Q: What chemical problem does this site pose for a binder?

A: The target, a CRISPR-associated ring nuclease from Gammaproteobacteria, offers strands bearing leucines, isoleucines and a tryptophan, with helical residues nearby. A binder must cover those greasy side chains while satisfying the polar backbone between them. The effects discussed here, structures and outcomes alike, are plausible predictions from a model and have not been measured.

Q: The target sequence, possibly a single domain, is: MLLATTGANPQVLTETLYAIHQSGKAFPEEIFVITTLSNKKKLMEGLFEQGHLQALKDEYNLTDFTFDESHIWLIED

The starting binder, a nanobody, is: QVQLQESGGGLVQAGGSLRLSCAASERISSFLLMGWFRQAPGREREFLAQILISGGPTYYAESVKDRTTISRDNAKNTVYLEMNNLNADDTGIYFCAAIPQEYSDTILEYEYWGQGTQVTVSS

Computed backbone of the complex, before any changes:
């Protein structure tokens, strides 16, 4: 399980996943991001609508983890 | 110094239920996440459940989600674990853990841990 706080920048998550993949360590099966509503909207846009998460998955054959909108948990800013 | 103290463990018959409490030395609203783990003798520590303290979303390990509930009571400064339909594989030491509030981009790890409470399931 990977737990992270992020701002609005989807590259923080994709770079973290890339680094884990390159390390050869066990890849997380579940990913949770804890963030604010405004940051969630920007993350959803970058990761899903613009396809940055799928691009990462396709480039490195990352197929066995769960991350969707239900794994983005909201805190107050 | 943050202190977490589990209670409610002991001997339980197979098919019974456990109801554990975790009291914190400071307000639980000062934490981002709280969770429950367990460890059987000779095995690695196993994640069971976690809760976002401010918002209330919960997540459960797949193996126990059908029979497990995590909850919180901010007024009592306590997080709870309820697990039903116990069997011998549920025997172990149950730990409460917490992640403090953080606001920077970072990887989160459970930083504060209780001493654990023993749960023993007999047939």
């Amino acid at each position: 399980m990977l737990l992270a706080t992020t701002g609005a920048n989807p590259q923080v998550l994709t770079e973290t996943l890339y680094a884990i993949h390159q390390s050869g360590k066990a890849f997380p099966e579940e990913i949770f991001v804890i963030t604010t509503l405004s940051n969630k909207k920007k993350l959803m846009e970058g990761l899903f609508e613009q396809g940055h998460l799928q691009a990462l998955k396709d480039e490195y054959n990352l197929t066995d983890f769960t991350f969707d909108e239900s794994h983005i948990w909201l805190i107050e800013d | 110094q943050v202190q977490l103290q589990e209670s409610g463990g002991g001997l339980v018959q197979a098919g019974g239920s456990l109801r554990l409490s975790c009291a914190a030395s400071e307000r639980i609203s000062s934490f981002l996440l709280m969770g429950w783990f367990r460890q059987a003798p000779g095995r690695e520590r196993e994640f069971l459940a976690q809760i976002l303290i401010s918002g209330g979303p919960t997540y459960y390990a797949e193996s126990v989600k059908d029979r497990t509930t995590i909850s919180r009571d901010n007024a009592k400064n306590t997080v709870y674990l309820e697990m039903n339909n116990l069997n011998a594989d549920d025997t172990g030491i149950y730990f409460c853990a917490a992640i403090p509030q953080e606001y920077s981009d970072t990887i989160l790890e459970y930083e504060y841990w209780g001493q654990g409470t023993q749960v023993t399931v007999s047939s």

How do they meet?

A: Numbering runs sequentially along each chain, without an antibody scheme. The binder's CDR3 loop hydrogen-bonds along the target strand from Leu3 to Thr5, while CDR1 and CDR2 gather around target Ile34 and Trp73. Every swap is in the binder, and each candidate is compared with the baseline, the best design so far.

Q: What does threonine 106 to proline do in CDR3?

A: Predicted binding is about the same, so the baseline stays. Thr106 forms a backbone hydrogen bond with target Thr5. Proline bonds with target Thr6 instead and touches Val12. Neighbouring contacts also rearrange, and the gains and losses seem to cancel.

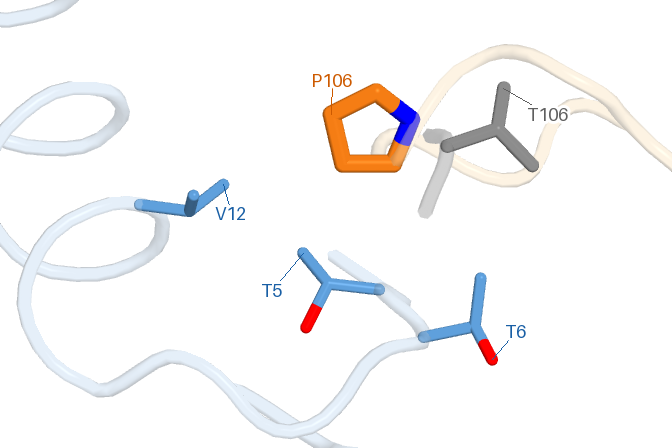
Threonine 106 to proline beside target Thr5, Thr6 and Val12, with the old side chain gray, the new one orange and target residues blue. Throughout, dashed lines are the polar contacts of just the one model drawn; some don't hold up in repeat predictions, and the text doesn't count them.

Q: And leucine 52 to phenylalanine with leucine 108 to phenylalanine?

A: This candidate is predicted to bind far worse, and the model cannot place it reliably. Leu52 in CDR2 lies against target Ile34, Trp73 and Ile75. Leu108 in CDR3 covers target Leu3, Ala4 and Thr5, and bonds backbone to backbone with Leu3. Rings may crowd either spot.

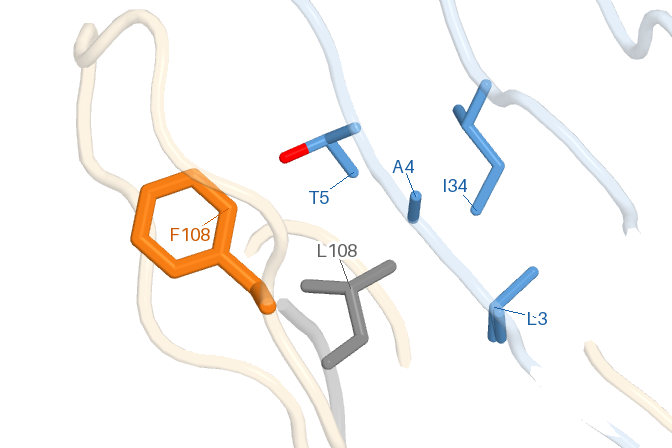
Leucine 108 to phenylalanine near target Leu3, Ala4, Thr5 and Ile34.

Q: What about proline 57 to asparagine, in CDR2?

A: It comes out ahead in the prediction and becomes the baseline. Both residues rest against target Trp73, while binder Asp105 gains a backbone hydrogen bond to target Thr5. Asparagine may let the loop settle more comfortably, though the local contacts show no clear cause.

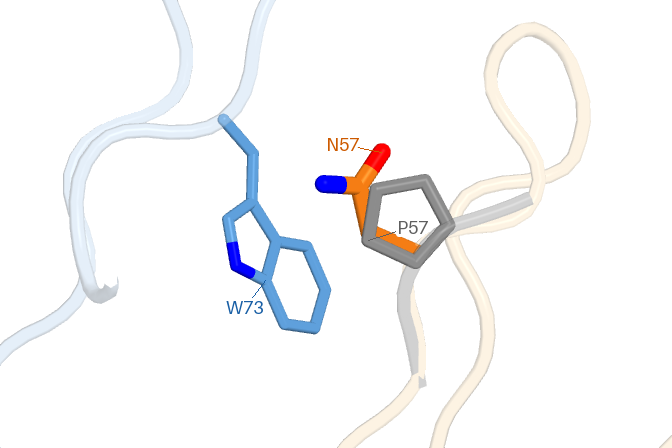
Proline 57 to asparagine beside target Trp73.

Q: How does serine 54 to asparagine fare with leucine 108 to arginine?

A: Predicted binding is much weaker. Ser54 in CDR2 only grazes target Leu74 and Ile75, and asparagine makes no lasting contact. Arg108 loses the leucine's packing, its backbone bond moves from target Leu3 to Ala4, and the binder shifts. A charge probably suits this greasy spot poorly, although the swaps are not separated.

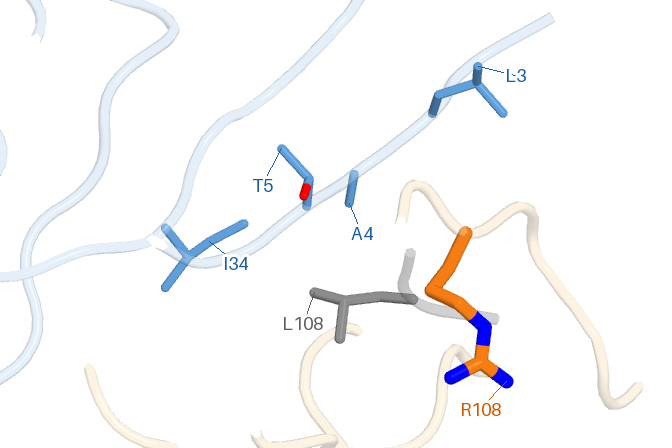
Leucine 108 to arginine near target Leu3, Ala4, Thr5 and Ile34.

Q: Take asparagine 57 to serine with leucine 108 to tyrosine.

A: The pair falls far behind in the prediction, with no dependable binding arrangement. Serine offers target Trp73 less surface, and tyrosine brings a large, polar-tipped ring to the strand around target Leu3. Either could contribute.

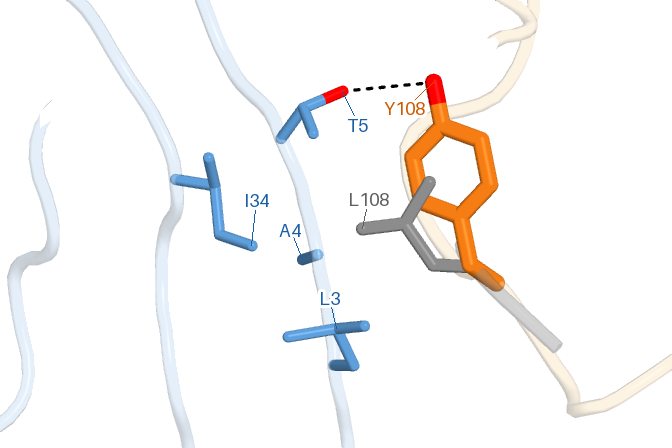
Leucine 108 to tyrosine near target Leu3, Ala4, Thr5 and Ile34.

Q: What happens with leucine 52 to valine and aspartate 105 to histidine?

A: The candidate is predicted to bind much worse. The shorter Val52 only brushes target Ile34, Trp73 and Leu74. In CDR3, Asp105 hydrogen-bonds to target Thr5 and Gly7 and touches Thr6 and Val12, whereas histidine merely skims Thr5. Both loops appear to loosen their hold.

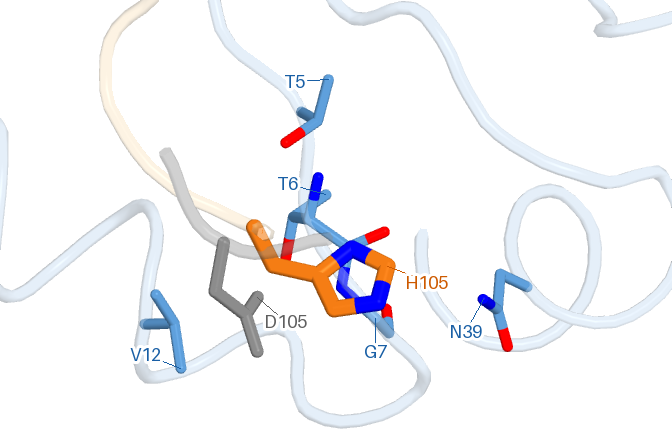
Aspartate 105 to histidine near target Thr5, Thr6, Gly7, Val12 and Asn39.

Q: And tyrosine 59 to isoleucine with leucine 108 to valine?

A: Predicted binding is far weaker, and the binder's placement becomes uncertain. Tyr59 in CDR2 spans target Met1, Glu30, Phe32 and Trp73, hydrogen-bonding to Glu30. Isoleucine's side chain cannot make that bond, and valine has less reach toward the target strand. Which matters more is unclear.

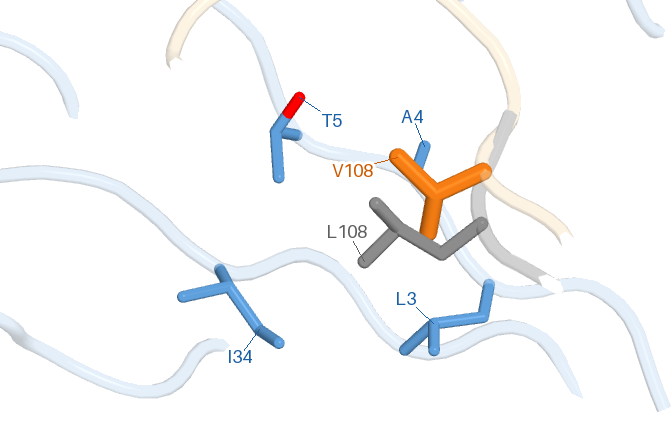
Leucine 108 to valine near target Leu3, Ala4, Thr5 and Ile34.

Q: What about tyrosine 59 to alanine with aspartate 105 to serine?

A: This candidate is predicted to bind better and becomes the baseline. Ala59 keeps target Phe32 and Trp73 but gives up Met1 and Glu30. Ser105 holds none of the aspartate's contacts steadily, and binder Thr106 loses a hydrogen bond to target Thr5. These losses do not explain the gain. Smaller residues may relieve strain or the cost of burying polar groups, but neither swap can take the credit alone.

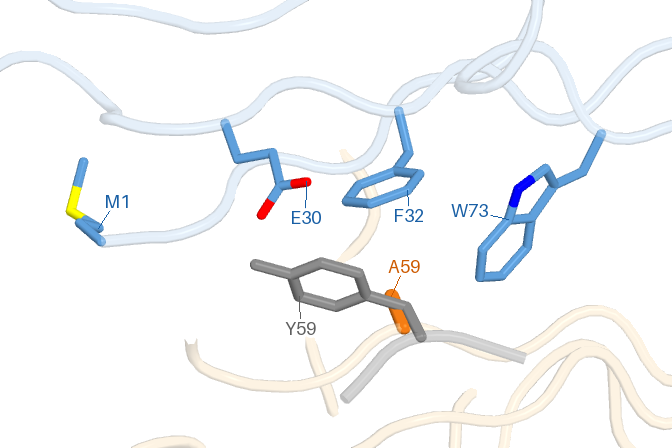
Tyrosine 59 to alanine beside target Met1, Glu30, Phe32 and Trp73.

Q: How do tyrosine 103 to asparagine and tyrosine 110 to tryptophan work out in CDR3?

A: Predicted binding is stronger, and both swaps enter the baseline. Neither tyrosine has a stable target contact in the preceding design, nor does Asn103. Trp110, however, reaches target Leu3, and binder Thr106 gains contact with target Val12. The broader ring plausibly covers Leu3 better, though position 103 may also help indirectly.

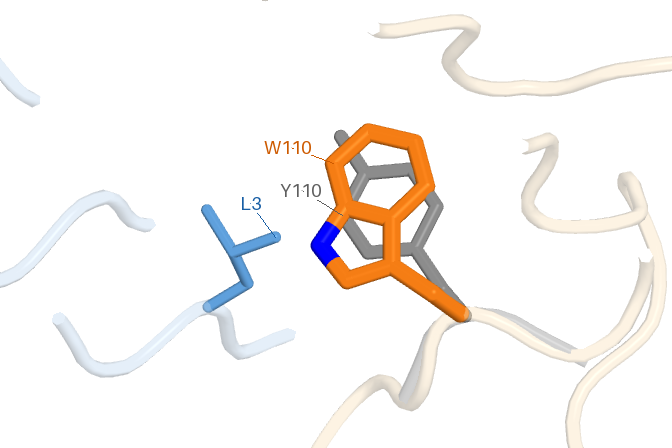
Tyrosine 110 to tryptophan beside target Leu3.

Q: Consider leucine 52 to methionine with asparagine 57 to aspartate.

A: It comes out far behind in the prediction. Met52 adds target Ile34 and Leu74 to the leucine's current partners, Trp73 and Ile75, and Asp57 still touches Trp73. Wider contact is evidently not enough. A negative charge against the ring, or the cost of ordering a flexible methionine, might outweigh it.

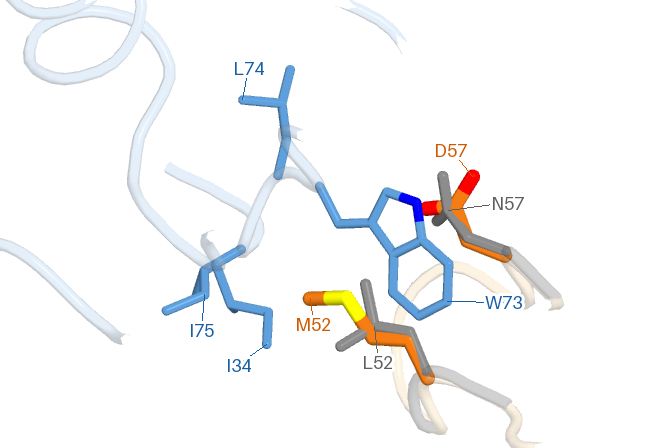
Leucine 52 to methionine and asparagine 57 to aspartate near target Ile34, Trp73, Leu74 and Ile75.

Q: And serine 54 to valine with leucine 108 to valine?

A: Together they are predicted to bind far worse. Val54 loses the serine's faint touch on target Leu74 and Ile75. Val108 keeps the backbone bond and contact with target Leu3 and Thr5 but misses Ala4, while binder Thr106 leaves target Val12. Valine may underfill the leucine's space, with an unknown share of the loss due to position 54.

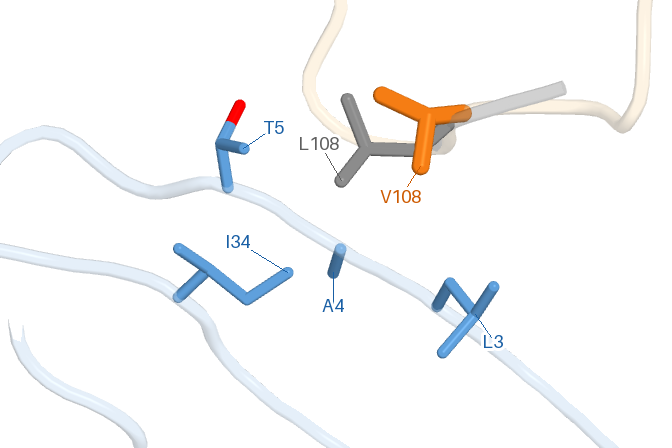
Leucine 108 to valine beside target Leu3, Ala4, Thr5 and Ile34.

Q: What does leucine 33 to isoleucine do with tryptophan 110 to leucine?

A: Predicted binding is much weaker, and no trustworthy complex emerges. Leu33 in CDR1 meets target Trp73, and Trp110 covers target Leu3. The replacements remain hydrophobic, so shape is the likelier problem: isoleucine branches closer to the backbone, and leucine lacks the broad ring.

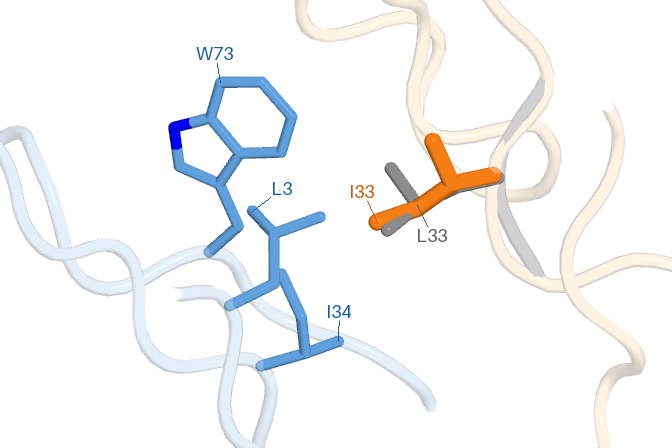
Leucine 33 to isoleucine, with the variant laid onto the earlier design's pose, near target Leu3, Ile34 and Trp73.

Q: What about threonine 58 to isoleucine with leucine 108 to phenylalanine?

A: The candidate comes out behind in the prediction. Position 58 in CDR2 only grazes target Trp73 either way. Phe108 keeps target Ala4 and Thr5 and adds Thr6 and Ile34, but leaves Leu3, and its backbone bond moves to Ala4. The ring seems to fit only by altering how the strands pair, though its effect is not isolated.

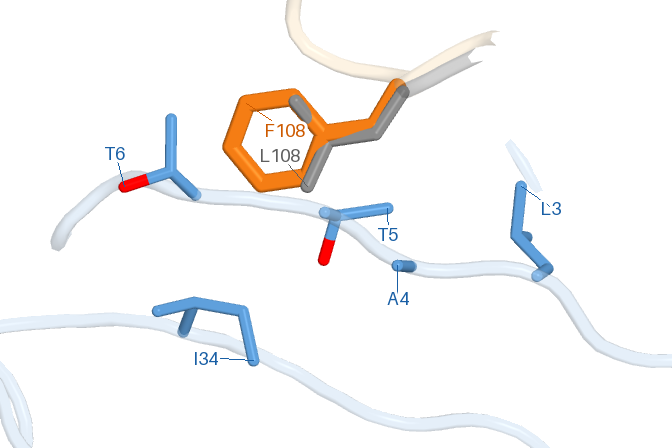
Leucine 108 to phenylalanine beside target Leu3, Ala4, Thr5, Thr6 and Ile34.

Q: And glutamine 50 to arginine alone?

A: It is predicted to bind far worse, leaving the model unsure where the binder sits. Gln50 in CDR2 lies against target Trp73. Arginine can stack on aromatic rings, but here its length and charge probably fit badly among the surrounding hydrophobic residues.

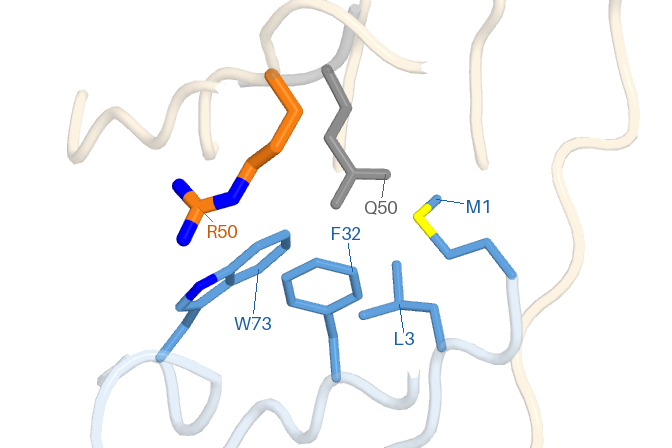
Glutamine 50 to arginine near target Met1, Leu3, Phe32 and Trp73.

Q: How does asparagine 57 to serine fare with serine 105 to asparagine?

A: This pair lands far behind in the prediction. Position 57 still meets target Trp73, and position 105 still just brushes target Thr5. Binder Thr106 loses target Val12, hinting at a disturbed CDR3, but the contacts explain little of so large a drop.

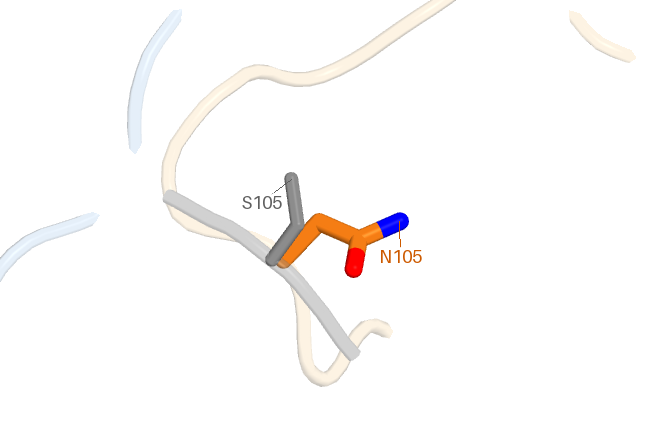
Serine 105 to asparagine, with no target residue close enough to be drawn.

Q: Take leucine 52 to tryptophan with leucine 108 to valine.

A: Predicted binding is far weaker, without a convincing placement. Tryptophan may be too bulky where Leu52 meets target Trp73 and Ile75. However, Val108, beside the target's Leu3 strand, also appears in other poor candidates, so the ring cannot be singled out.

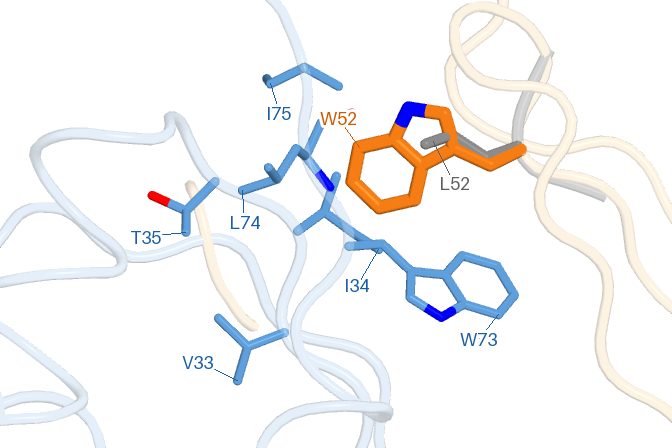
Leucine 52 to tryptophan, with the variant laid onto the earlier design's pose, near target Val33, Ile34, Thr35, Trp73, Leu74 and Ile75.

Q: What does asparagine 57 to serine do by itself?

A: It is predicted to bind worse. Serine still touches target Trp73, but asparagine's flat, neutral amide may suit the ring or the loop better. The drop is smaller than when Asn105 accompanies it, which suggests that Asn105 carries its own cost.

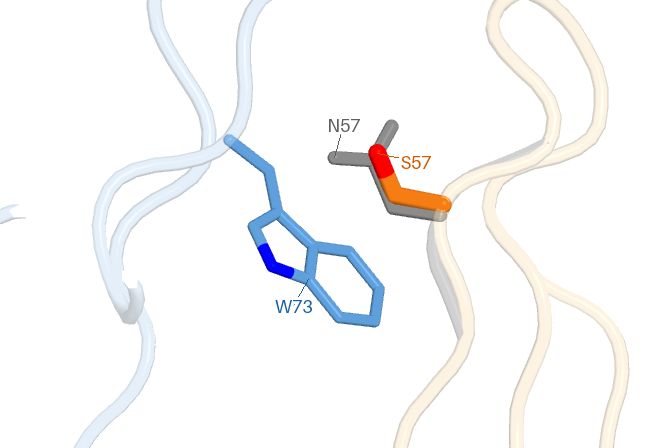
Asparagine 57 to serine beside target Trp73.

Q: And serine 105 to threonine with isoleucine 107 to glutamate?

A: Predicted binding is weaker. Thr105, like serine, only skims target Thr5. Ile107 in CDR3 bridges target Leu2 and the helix residue Thr16, whereas glutamate retains only Leu2. Replacing that hydrophobic bridge with a charge is a plausible cause, though both swaps may contribute.

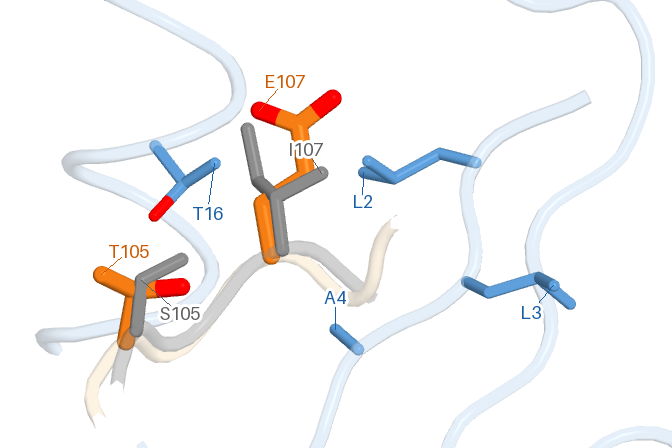
Isoleucine 107 to glutamate and serine 105 to threonine near target Leu2, Leu3, Ala4 and Thr16.

Q: What about leucine 32 to tyrosine, in CDR1?

A: It comes out behind in the prediction. Leu32 touches target Ile34, and tyrosine additionally reaches Thr6 and Ile75. Yet binder Thr106 loses its backbone bond with target Thr5, and binder Ile107 moves from target Leu2 to Leu3. The ring seems to win its contacts by displacing CDR3.

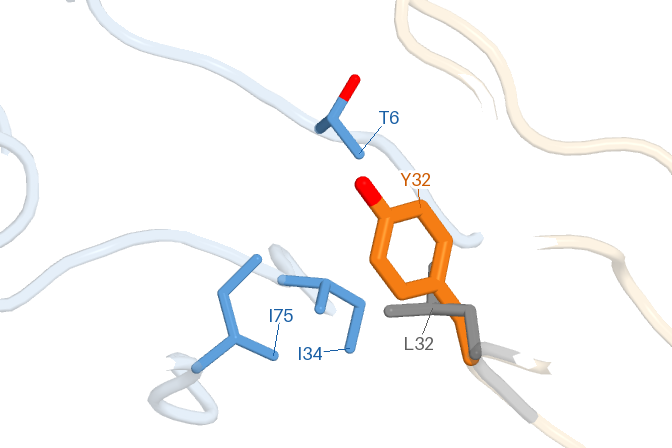
Leucine 32 to tyrosine beside target Thr6, Ile34 and Ile75.

Q: Which design is best overall?

A: It combines proline 57 to asparagine, tyrosine 59 to alanine, tyrosine 103 to asparagine, aspartate 105 to serine and tyrosine 110 to tryptophan. It is predicted to bind far better than the start, with a confidently modelled interface.

Its sequence is: QVQLQESGGGLVQAGGSLRLSCAASERISSFLLMGWFRQAPGREREFLAQILISGGNTAYAESVKDRTTISRDNAKNTVYLEMNNLNADDTGIYFCAAIPQENSSTILEWEYWGQGTQVTVSS

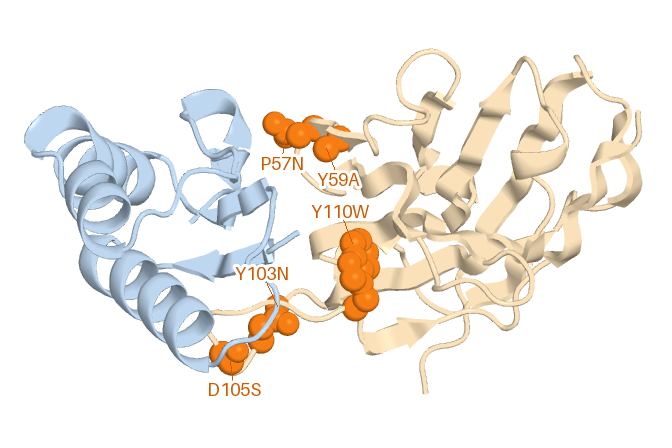
The whole final complex, with the target pale blue, the binder pale orange and side chains that differ from the start as orange spheres.

Q: What does this target want from a binder?

A: The predictions favor a CDR3 paired along the target strand, with backbone bonds from binder Thr106 to target Thr5 and from binder Leu108 to target Leu3. Hydrophobic contacts surround that pairing: binder Ile107 against target Leu2 and Thr16, Leu108 along the strand, and the broad Trp110 over target Leu3.

Around target Trp73, they favor binder leucines at 33 and 52, neutral amides at 50 and 57, and a small alanine at 59. Binder Leu32 covers target Ile34, framework Phe47 meets target Met1, and a small serine suits binder position 105.

They disfavor new charges at binder positions 50, 57, 107 and 108, a tyrosine at 32, and the tested replacements for Leu52 and Leu108, whether larger or smaller. Much of that evidence comes from paired swaps, so it is firmest for the lone swaps at 32, 50 and 57. Throughout, the predictions favor a fit that preserves the strand pairing over simply adding contacts.